Nanobody design against a Ruminococcus acyl carrier protein

This site on the acyl carrier protein from Ruminococcus is crowded with carboxylates, yet exposed leucine and isoleucine side chains lie among them. A binder has to cover the greasy surface without burying acids that have no partner.

Target sequence: MKVDIERVIEIIREELCVDDDVEINGDTKLRQELEMDSLDTISLISALEDEYDINEELNYTDLITVNDIVDVIKQYV

Starting nanobody: EVQLQESGGGLVQAGGSLRLSCAASGSIDSNNTNGWYRQAPGKQREVVAVIFASGWALYVDSVKGRFTISRDNAKNTVYLQMNSLKPEDTAVYYCNVFYRSRGRNFEWGKGTLVTVSS

Folding the sequences together gives this model.
Amino acid sequence: MKVDIERVIEIIREELCVDDDVEINGDTKLRQELEMDSLDTISLISALEDEYDINEELNYTDLITVNDIVDVIKQYV
Amino acid sequence: EVQLQESGGGLVQAGGSLRLSCAASGSIDSNNTNGWYRQAPGKQREVVAVIFASGWALYVDSVKGRFTISRDNAKNTVYLQMNSLKPEDTAVYYCNVFYRSRGRNFEWGKGTLVTVSS
């Protein structure tokens, strides 16, 4: 299954409630630029599991940028 | 509307065990994400354990190997088995449920106090 960064960005924008006028790209930092907190993290992980049918532990603690999310998801598709 | 009721808290000596329960009432879909959080005096509420809809579980490092989250969907109940308790585990423990059917919905229990004496 191909991991589409634009779809990942859609999921991030929805789960973190990011305004449409805020730019998100592969280098965007989740905590520093999008202010992701612990509840946001749970919401995002849950959404990614649903989207990509992930049934095992994600290594999310090292997720700093959007590209990191894409790279991790590629391991499970 | 979902209501959550925690039970099983109390006073226990270090090295002891407790099992917390979180019963859900009201209309709730199965396969939700459930969690246990805790708040010690003067500290922010922190995640302890989460069990995702897929069934895998996430733990904060300080409790790995000692705590186990589990879920009984038939009873709408989530458990936290706490073994090898330390005084640092003393806190009010909250359960929650997360679902996305109408945006981001976190419903919280009222909390149960766990006190671990040395």
């Amino acid at each position: 299954m191909k991991v589409d960064i634009e779809r990942v960005i859609e999921i991030i924008r929805e789960e973190l409630c990011v305004d449409d006028d805020v730019e998100i790209n592969g280098d965007t930092k989740l905590r520093q630029e999008l202010e992701m907190d612990s509840l946001d993290t749970i919401s995002l992980i849950s959404a990614l599991e649903d989207e990509y049918d992930i049934n095992e532990e994600l290594n999310y603690t090292d997720l700093i940028t959007v590209n990191d999310i894409v790279d991790v998801i590629k391991q499970y598709v | 509307e979902v209501q959550l009721q925690e039970s099983g808290g109390g006073l226990v000596q270090a090295g002891g065990s407790l099992r917390l329960s979180c019963a859900a009432s009201g209309s709730i879909d199965s396969n939700n994400t459930n969690g246990w959080y805790r708040q010690a005096p003067g500290k922010q509420r922190e995640v302890v354990a989460v069990i995702f809809a897929s069934g895998w579980a996430l733990y904060v490092d300080s409790v790995k190997g000692r705590f186990t989250i589990s879920r009984d969907n038939a009873k709408n109940t989530v458990y936290l088995q706490m073994n090898s308790l330390k005084p640092e585990d003393t806190a009010v423990y909250y359960c929650n449920v997360f679902y996305r059917s109408r945006g981001r919905n976190f419903e919280w229990g009222k909390g149960t106090l766990v006190t671990v004496s040395s």

All structures and binding outcomes here are computational estimates, and none has been measured. Numbering is sequential along each chain, not an antibody scheme. Swaps are always in the nanobody, and target residues are labelled as such. Each design is made from and compared with the reference, the best so far, which is initially the starting nanobody.

1. S54→R/F106→L. In CDR2, S54 hydrogen-bonds to target E49 and rests against target N55; in CDR3, F106 lies on target L39. The predicted result is an improvement, and this becomes the reference. R54 forms a salt bridge with target D53 and a backbone hydrogen bond to target E49, while L106 only grazes target L39. The added charge pair plausibly helps, though the swaps are not tested separately.

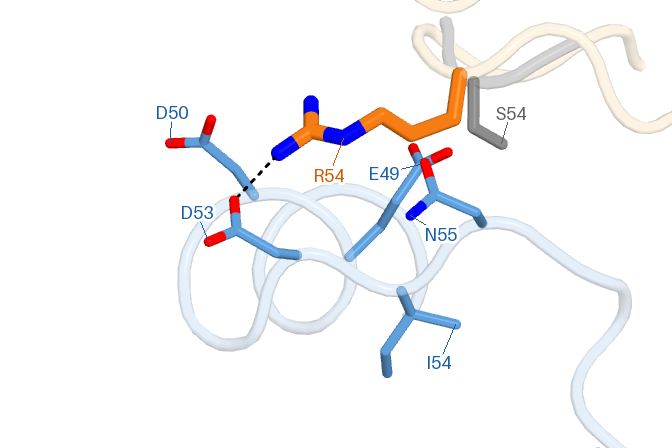
S54→R near target E49, D53 and N55, with the old side chain gray, the new one orange and target residues blue. Throughout, dashed lines are the polar contacts of just the one model drawn; the discussion ignores those that don't recur across predictions.

2. R54→N/L58→Y. R54 holds target E49 and D53, and L58, also in CDR2, leans on target Y60. Following these swaps, the binder is expected to bind far less tightly. The model cannot place it reliably, so there are no contacts to interpret. Tyrosine may be too bulky at 58, but either swap could be responsible.

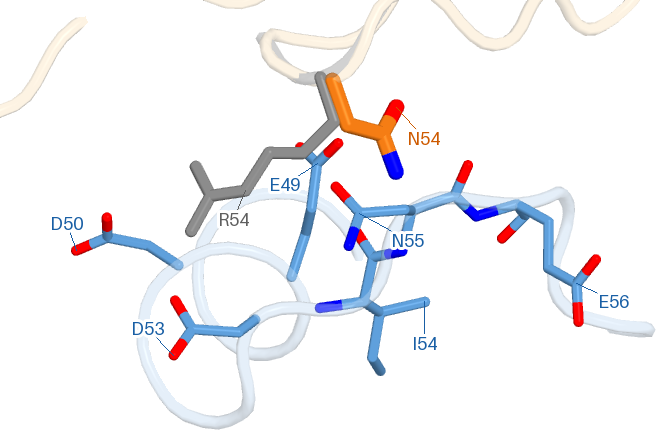
R54→N overlaid on the reference pose, near target E49, D53 and N55.

3. T33→S/R54→I. T33, in CDR1, hydrogen-bonds to target S46, and R54 pairs with target D53. Introduce these and you get a steep predicted decline, with no dependable binding mode. Serine keeps the hydroxyl, whereas isoleucine would put hydrocarbon among acids, which makes it the likelier culprit.

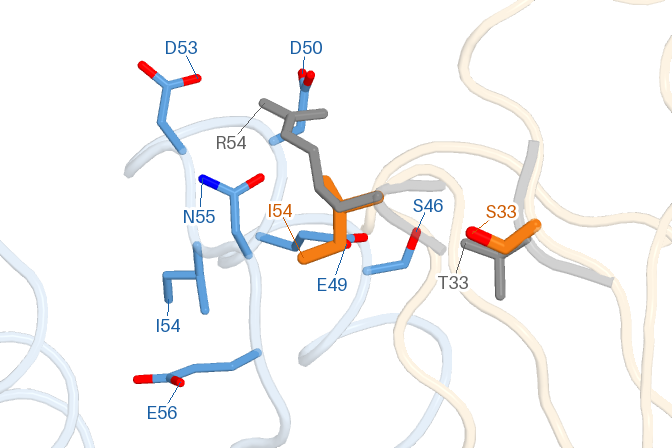
R54→I/T33→S overlaid on the reference pose, near target S46, E49 and D53.

4. A53→S/A57→L/R104→S. In CDR2, the A53 backbone bonds to target E49 and A57 brushes target E57; in CDR3, R104 pairs with target E15. The computed verdict is a setback. S53 bonds to target E49, and L57 contacts target E57 and bonds backbone to backbone with target L58, but S104 finds no lasting partner. Losing a cation on this acidic face may outweigh those gains.

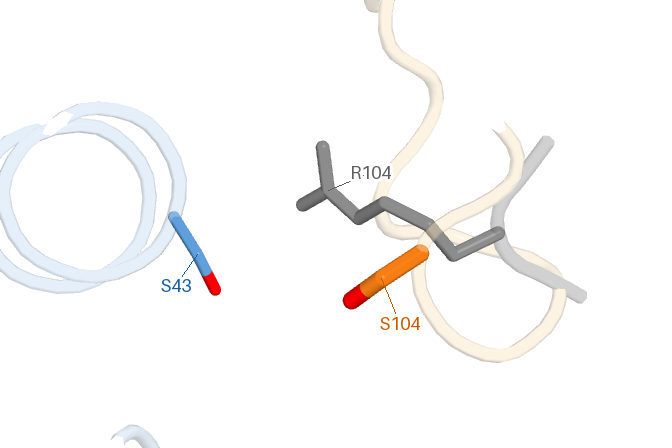
R104→S near target S43, with the old binder overlaid on the new pose.

5. T33→H/R54→D/F98→T. T33 bonds to target S46, R54 to target E49 and D53, and F98 in CDR3 covers target L39, I42 and S43. With these swaps, predicted binding is much weaker, and the docking is uncertain. Aspartate would face like charges and threonine would cover less nonpolar surface, so there are several possible causes.

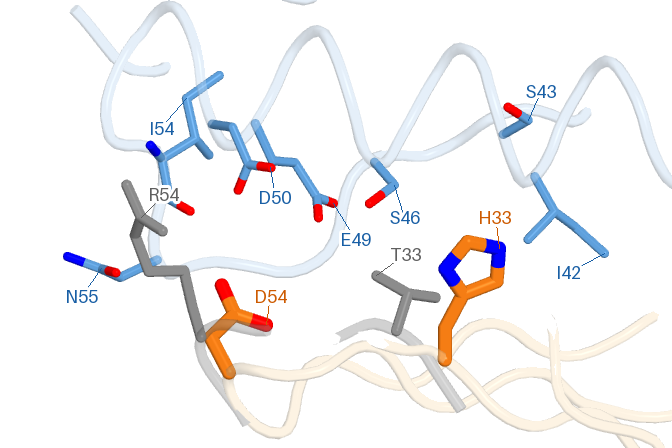
R54→D/T33→H near target S46, E49 and D50.

6. T33→K/A53→Q/L106→F. T33 and A53 bond to target S46 and E49 respectively, and L106 skims target L39. Make these swaps and modelled binding drops sharply, leaving no credible complex. Phenylalanine at 106 was accommodated at the start, so I suspect crowding by the longer side chains at 33 or 53.

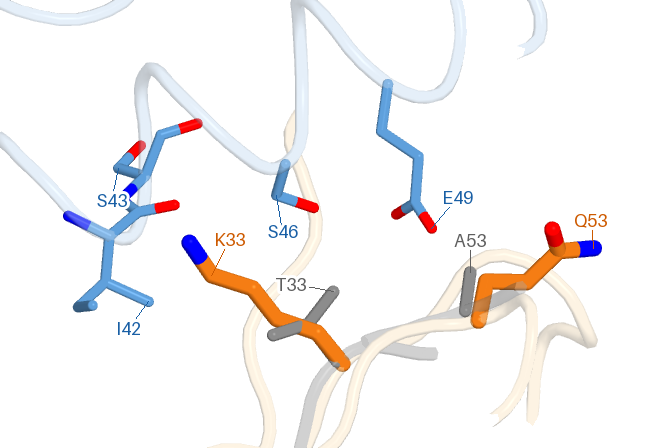
T33→K/A53→Q overlaid on the reference pose, near target S46 and E49.

7. A57→I/F98→G/L106→F. A57 and L106 lightly touch target E57 and L39 respectively, while F98 spans target L39, I42 and S43. The prediction is a setback. F106 settles on target L39 and R104 gains a salt bridge to target D40, but I57 adds little, G98 makes no steady contact, and the T33 and A53 hydrogen bonds go. Removing the ring at 98 probably leaves a gap over the helix.

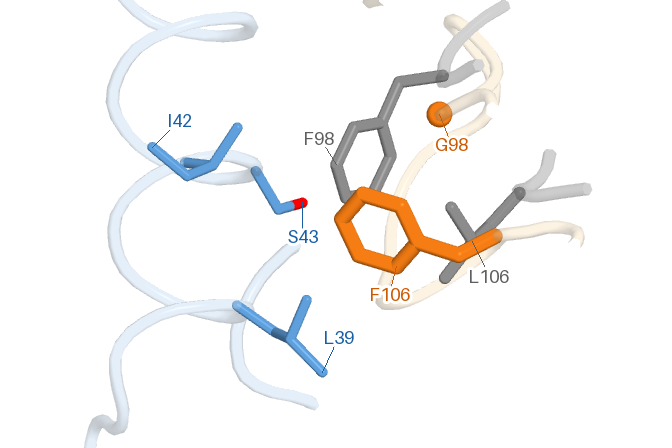
F98→G/L106→F near target L39, I42 and S43.

8. T33→H/L58→F. T33 bonds to target S46, and L58 sits against target Y60. After these swaps, the binder is predicted to hold far less well and has no well-defined position. Both introduce rings, and either might need more room than is available.

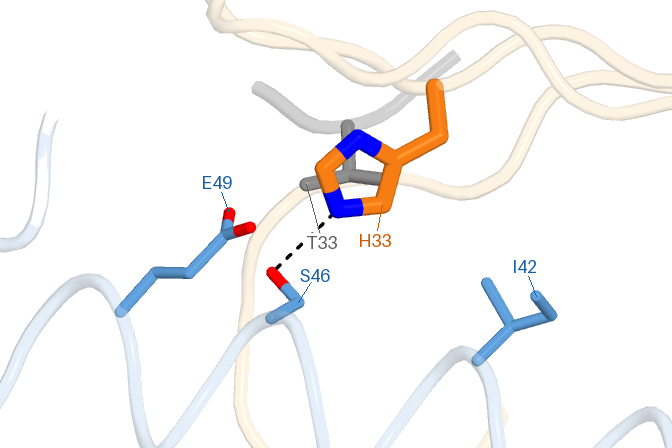
T33→H near target I42, S46 and E49.

9. F52→N/A53→I/L58→A. F52, in CDR2, lies across target I42, I45 and S46; A53 bonds to target E49, and L58 touches target Y60. These bring a large predicted decline, again without a trustworthy complex. Two hydrophobic contacts are cut back together, a plausible cause, although the bulkier I53 may contribute.

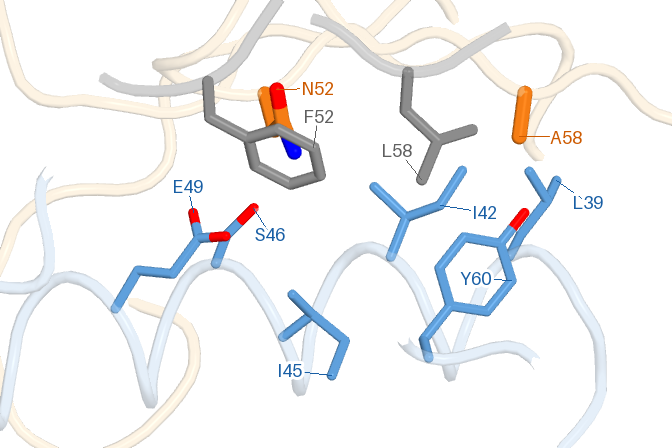
F52→N/L58→A near target I42, I45 and Y60.

10. T33→M/L58→A/R104→P. The original residues engage target S46, Y60 and E15 respectively. In sum, the model gives a major setback and no settled orientation. Proline removes a charge and constrains CDR3, and alanine shortens a hydrophobic contact, but the damage cannot be apportioned.

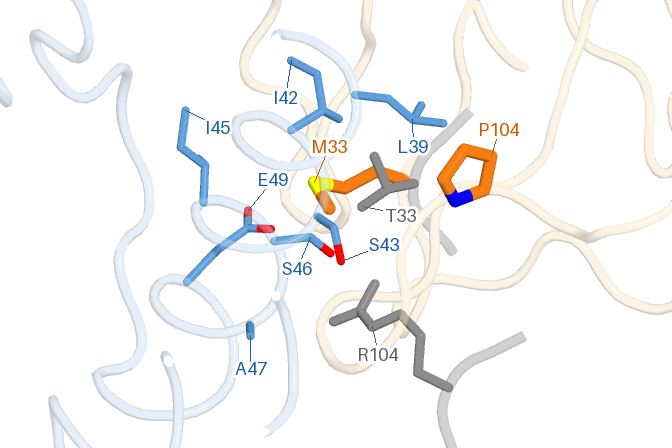
T33→M/R104→P overlaid on the reference pose, near target S43 and S46.

11. F52→T/W56→T/L106→P. F52 covers target I42, I45 and S46. W56, in CDR2, bonds to target E49 and contacts target I45 and N55 through E57, while L106 grazes target L39. Following these swaps, expected binding is far weaker, with no convincing placement. Uncovering the target's isoleucines or distorting CDR3 could each explain it.

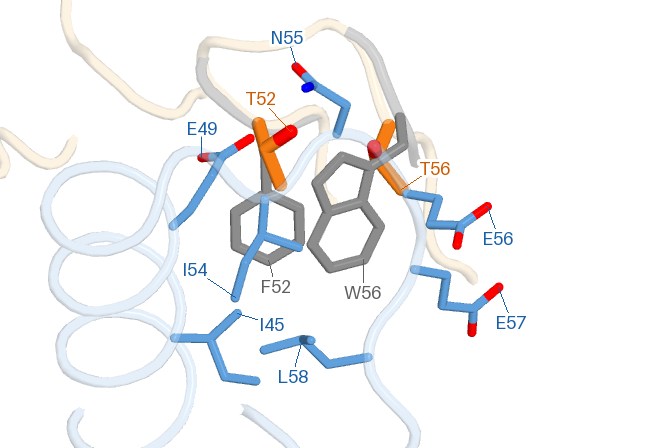
W56→T/F52→T overlaid on the reference pose, near target I45, E49 and E56.

12. N31→D/W56→T/A57→T. N31, in CDR1, has no steady contact, W56 spreads over target I45 and N55 through E57 and bonds to target E49, and A57 brushes target E57. Introduce these and you get a large predicted improvement, making this the reference. T56 bonds to target E49 through both backbone and side chain, bonds to the target I54 backbone and touches target L58. T57 pairs backbone to backbone with target E56 and L58, while D31 stays unengaged. Framework Y37 and V47 gain contacts, although T33 loses target S46 and R104 loses target E15. Shedding the indole probably lets CDR2 lie against the target's strand edge, but no swap is isolated.

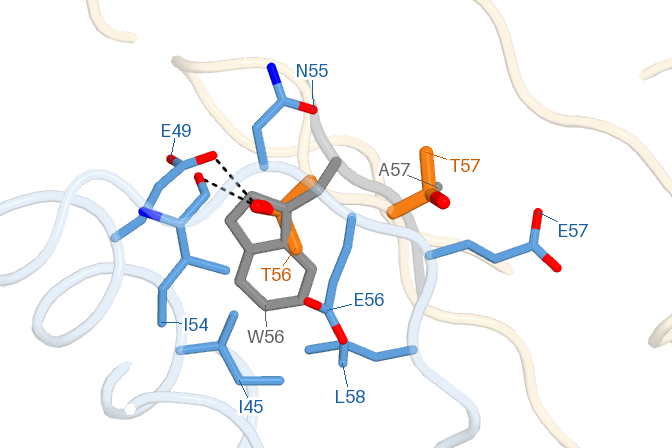
W56→T/A57→T near target E49 and I54 through L58, with the old binder overlaid on the new pose.

13. R54→N/T57→K/L106→F. R54 now has salt bridges to target D50 and D53 and backbone bonds to target E49 and N55. T57 pairs with the target strand, and L106 rests on target L39. The computed outcome is an improvement, and this takes over as the reference. N54 gives up the salt bridges, keeps the backbone bonds and adds a bond to the target I54 backbone. K57 preserves the strand pairing, F106 covers target L39 and I42, and R104 gains target D37. Fuller hydrophobic coverage may help. Asparagine at 54 also appeared in design 2, so that loss probably reflects Y58 or the different CDR2 setting.

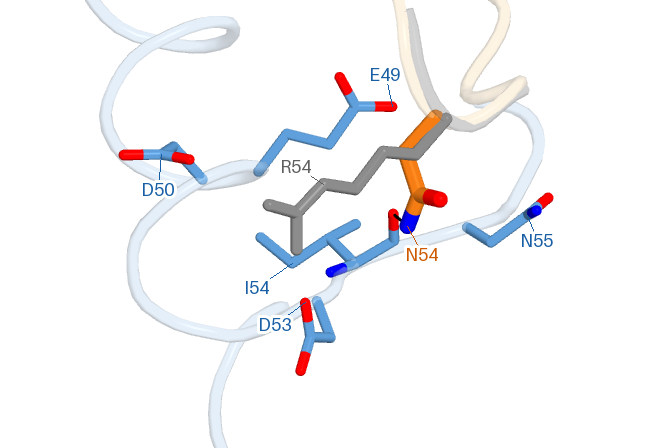
R54→N near target E49, D50, D53, I54 and N55.

14. N54→A/L58→Y/R104→N. N54 bonds to target E49, I54 and N55, L58 nestles among target I45, L58, N59 and Y60, and R104 pairs with target D37 and D40. With these swaps, the binder is predicted to bind far less tightly. A54 and Y58 make only glancing contacts, N104 hydrogen-bonds to target E15 and S43 in place of the salt bridges, and the backbones at 53 and 55 release target E49. Tyrosine may fit the leucine's niche poorly and displace CDR2, though all three swaps forfeit something.

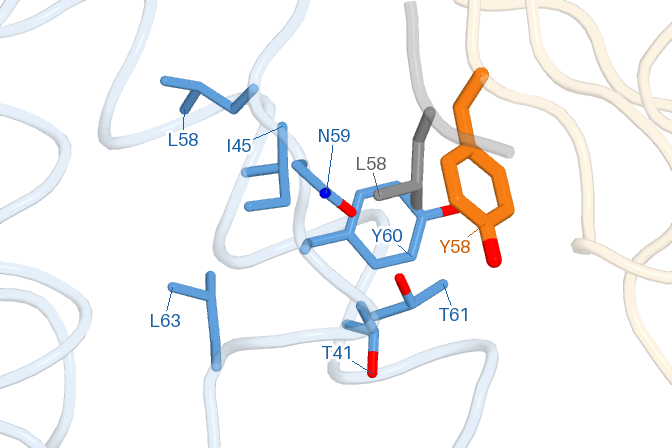
L58→Y near target I45, L58, N59 and Y60.

15. G55→I/R100→H. The G55 backbone, in CDR2, bonds to target E49; R100, in CDR3, pairs with target E15 and lies on target S46 and A47. Make these swaps and predicted binding falls steeply. I55 keeps its bond and H100 still hydrogen-bonds to target E15, but that salt bridge goes, as do the links from N54 to target N55 and from R104 to target D37. Mostly neutral histidine is probably a poor substitute for arginine, and isoleucine may strain the turn.

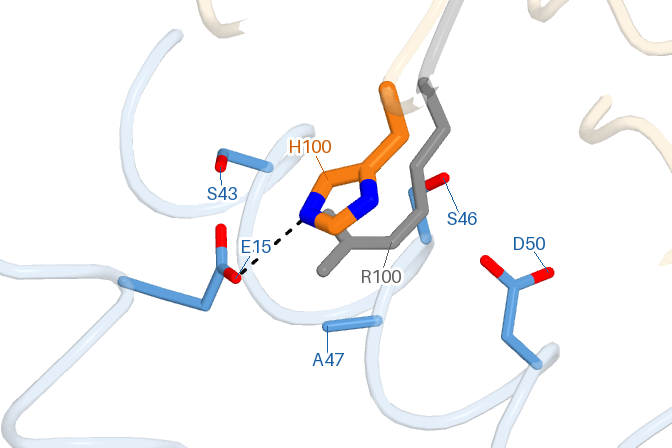
R100→H near target E15, S46 and A47.

16. F52→T/T56→S. F52 covers target I42, I45 and S46, while T56 bonds to target E49 and I54 and touches target L58. The modelled result is a severe setback. T52 now bonds to target E49, and S56 makes several hydrogen bonds but no longer touches target L58. The backbones at 53 through 56 all let go of target E49. The phenyl ring likely both covers the helix and positions the turn.

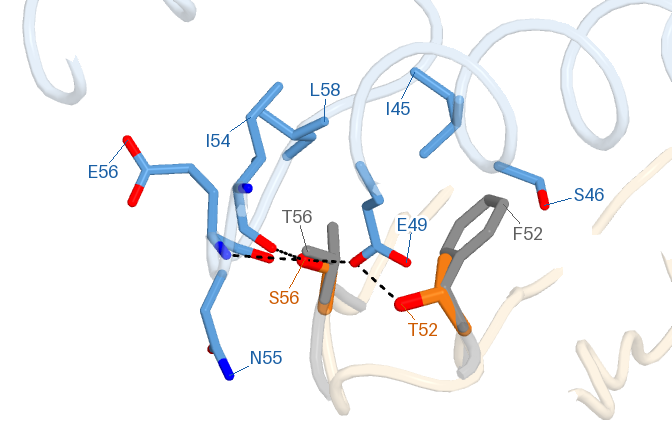
T56→S/F52→T near target I45, E49 and L58.

17. T33→I/F52→Y/T56→S. T33 now only brushes target I42 and S46, F52 lies on target I42, I45 and S46, and T56 bonds to target E49 and I54. Following these swaps, binding is expected to be much weaker, and no reliable complex emerges. There may be no room for tyrosine's hydroxyl, but S56 is shared with the previous design and I33 could also matter.

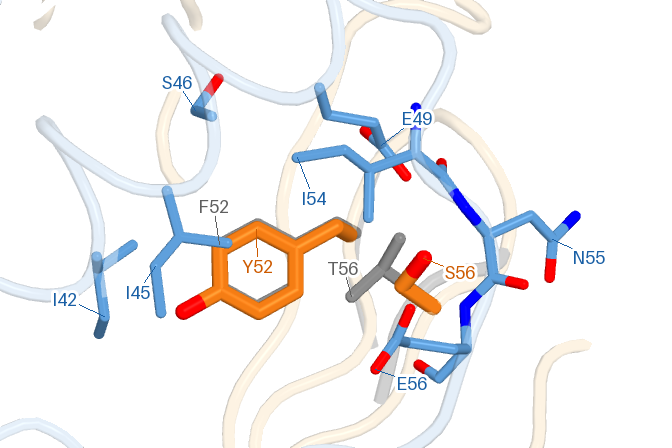
F52→Y/T56→S overlaid on the reference pose, near target I42, I45 and E49.

Design 13 is the best overall, with a confidently modelled interface and far better predicted binding than the start. Its net swaps are N31→D/S54→N/W56→T/A57→K, with F106 restored.

Final nanobody: EVQLQESGGGLVQAGGSLRLSCAASGSIDSDNTNGWYRQAPGKQREVVAVIFANGTKLYVDSVKGRFTISRDNAKNTVYLQMNSLKPEDTAVYYCNVFYRSRGRNFEWGKGTLVTVSS

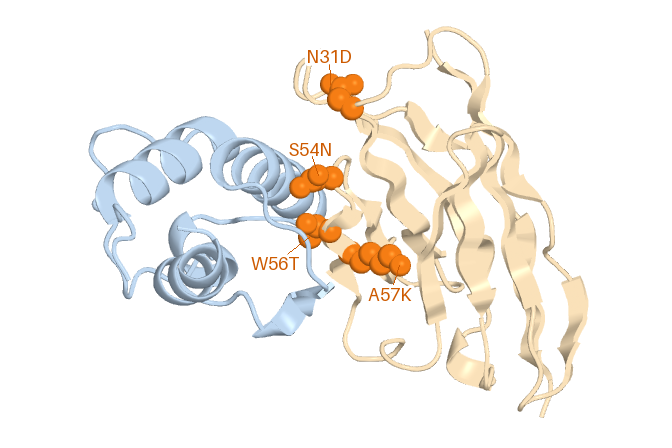
The final complex, with the target pale blue, the binder pale orange and side chains that differ from the start as orange spheres.

The predictions favor hydrophobic cover for target L39, I42 and I45, supplied by binder Y37, V50, F52, F106 and W108, with F98 alongside on target S43 and S46. They favor a compact CDR2 turn whose backbone at 53 through 56 surrounds target E49, with small residues at 53 and 55, asparagine at 54 and threonine at 56. Binder 57 and 59 then pair with the target strand through their backbones, and leucine at 58 fits between target I45 and Y60. Arginines at 100 and 104 suit target E15, D37 and D40.

The predictions argue against replacing F52 or T33, shrinking F98, putting a ring or alanine at 58, placing an acidic or hydrophobic residue at 54, and neutralizing either CDR3 arginine. Every design combines swaps, so these preferences for individual positions remain inferences.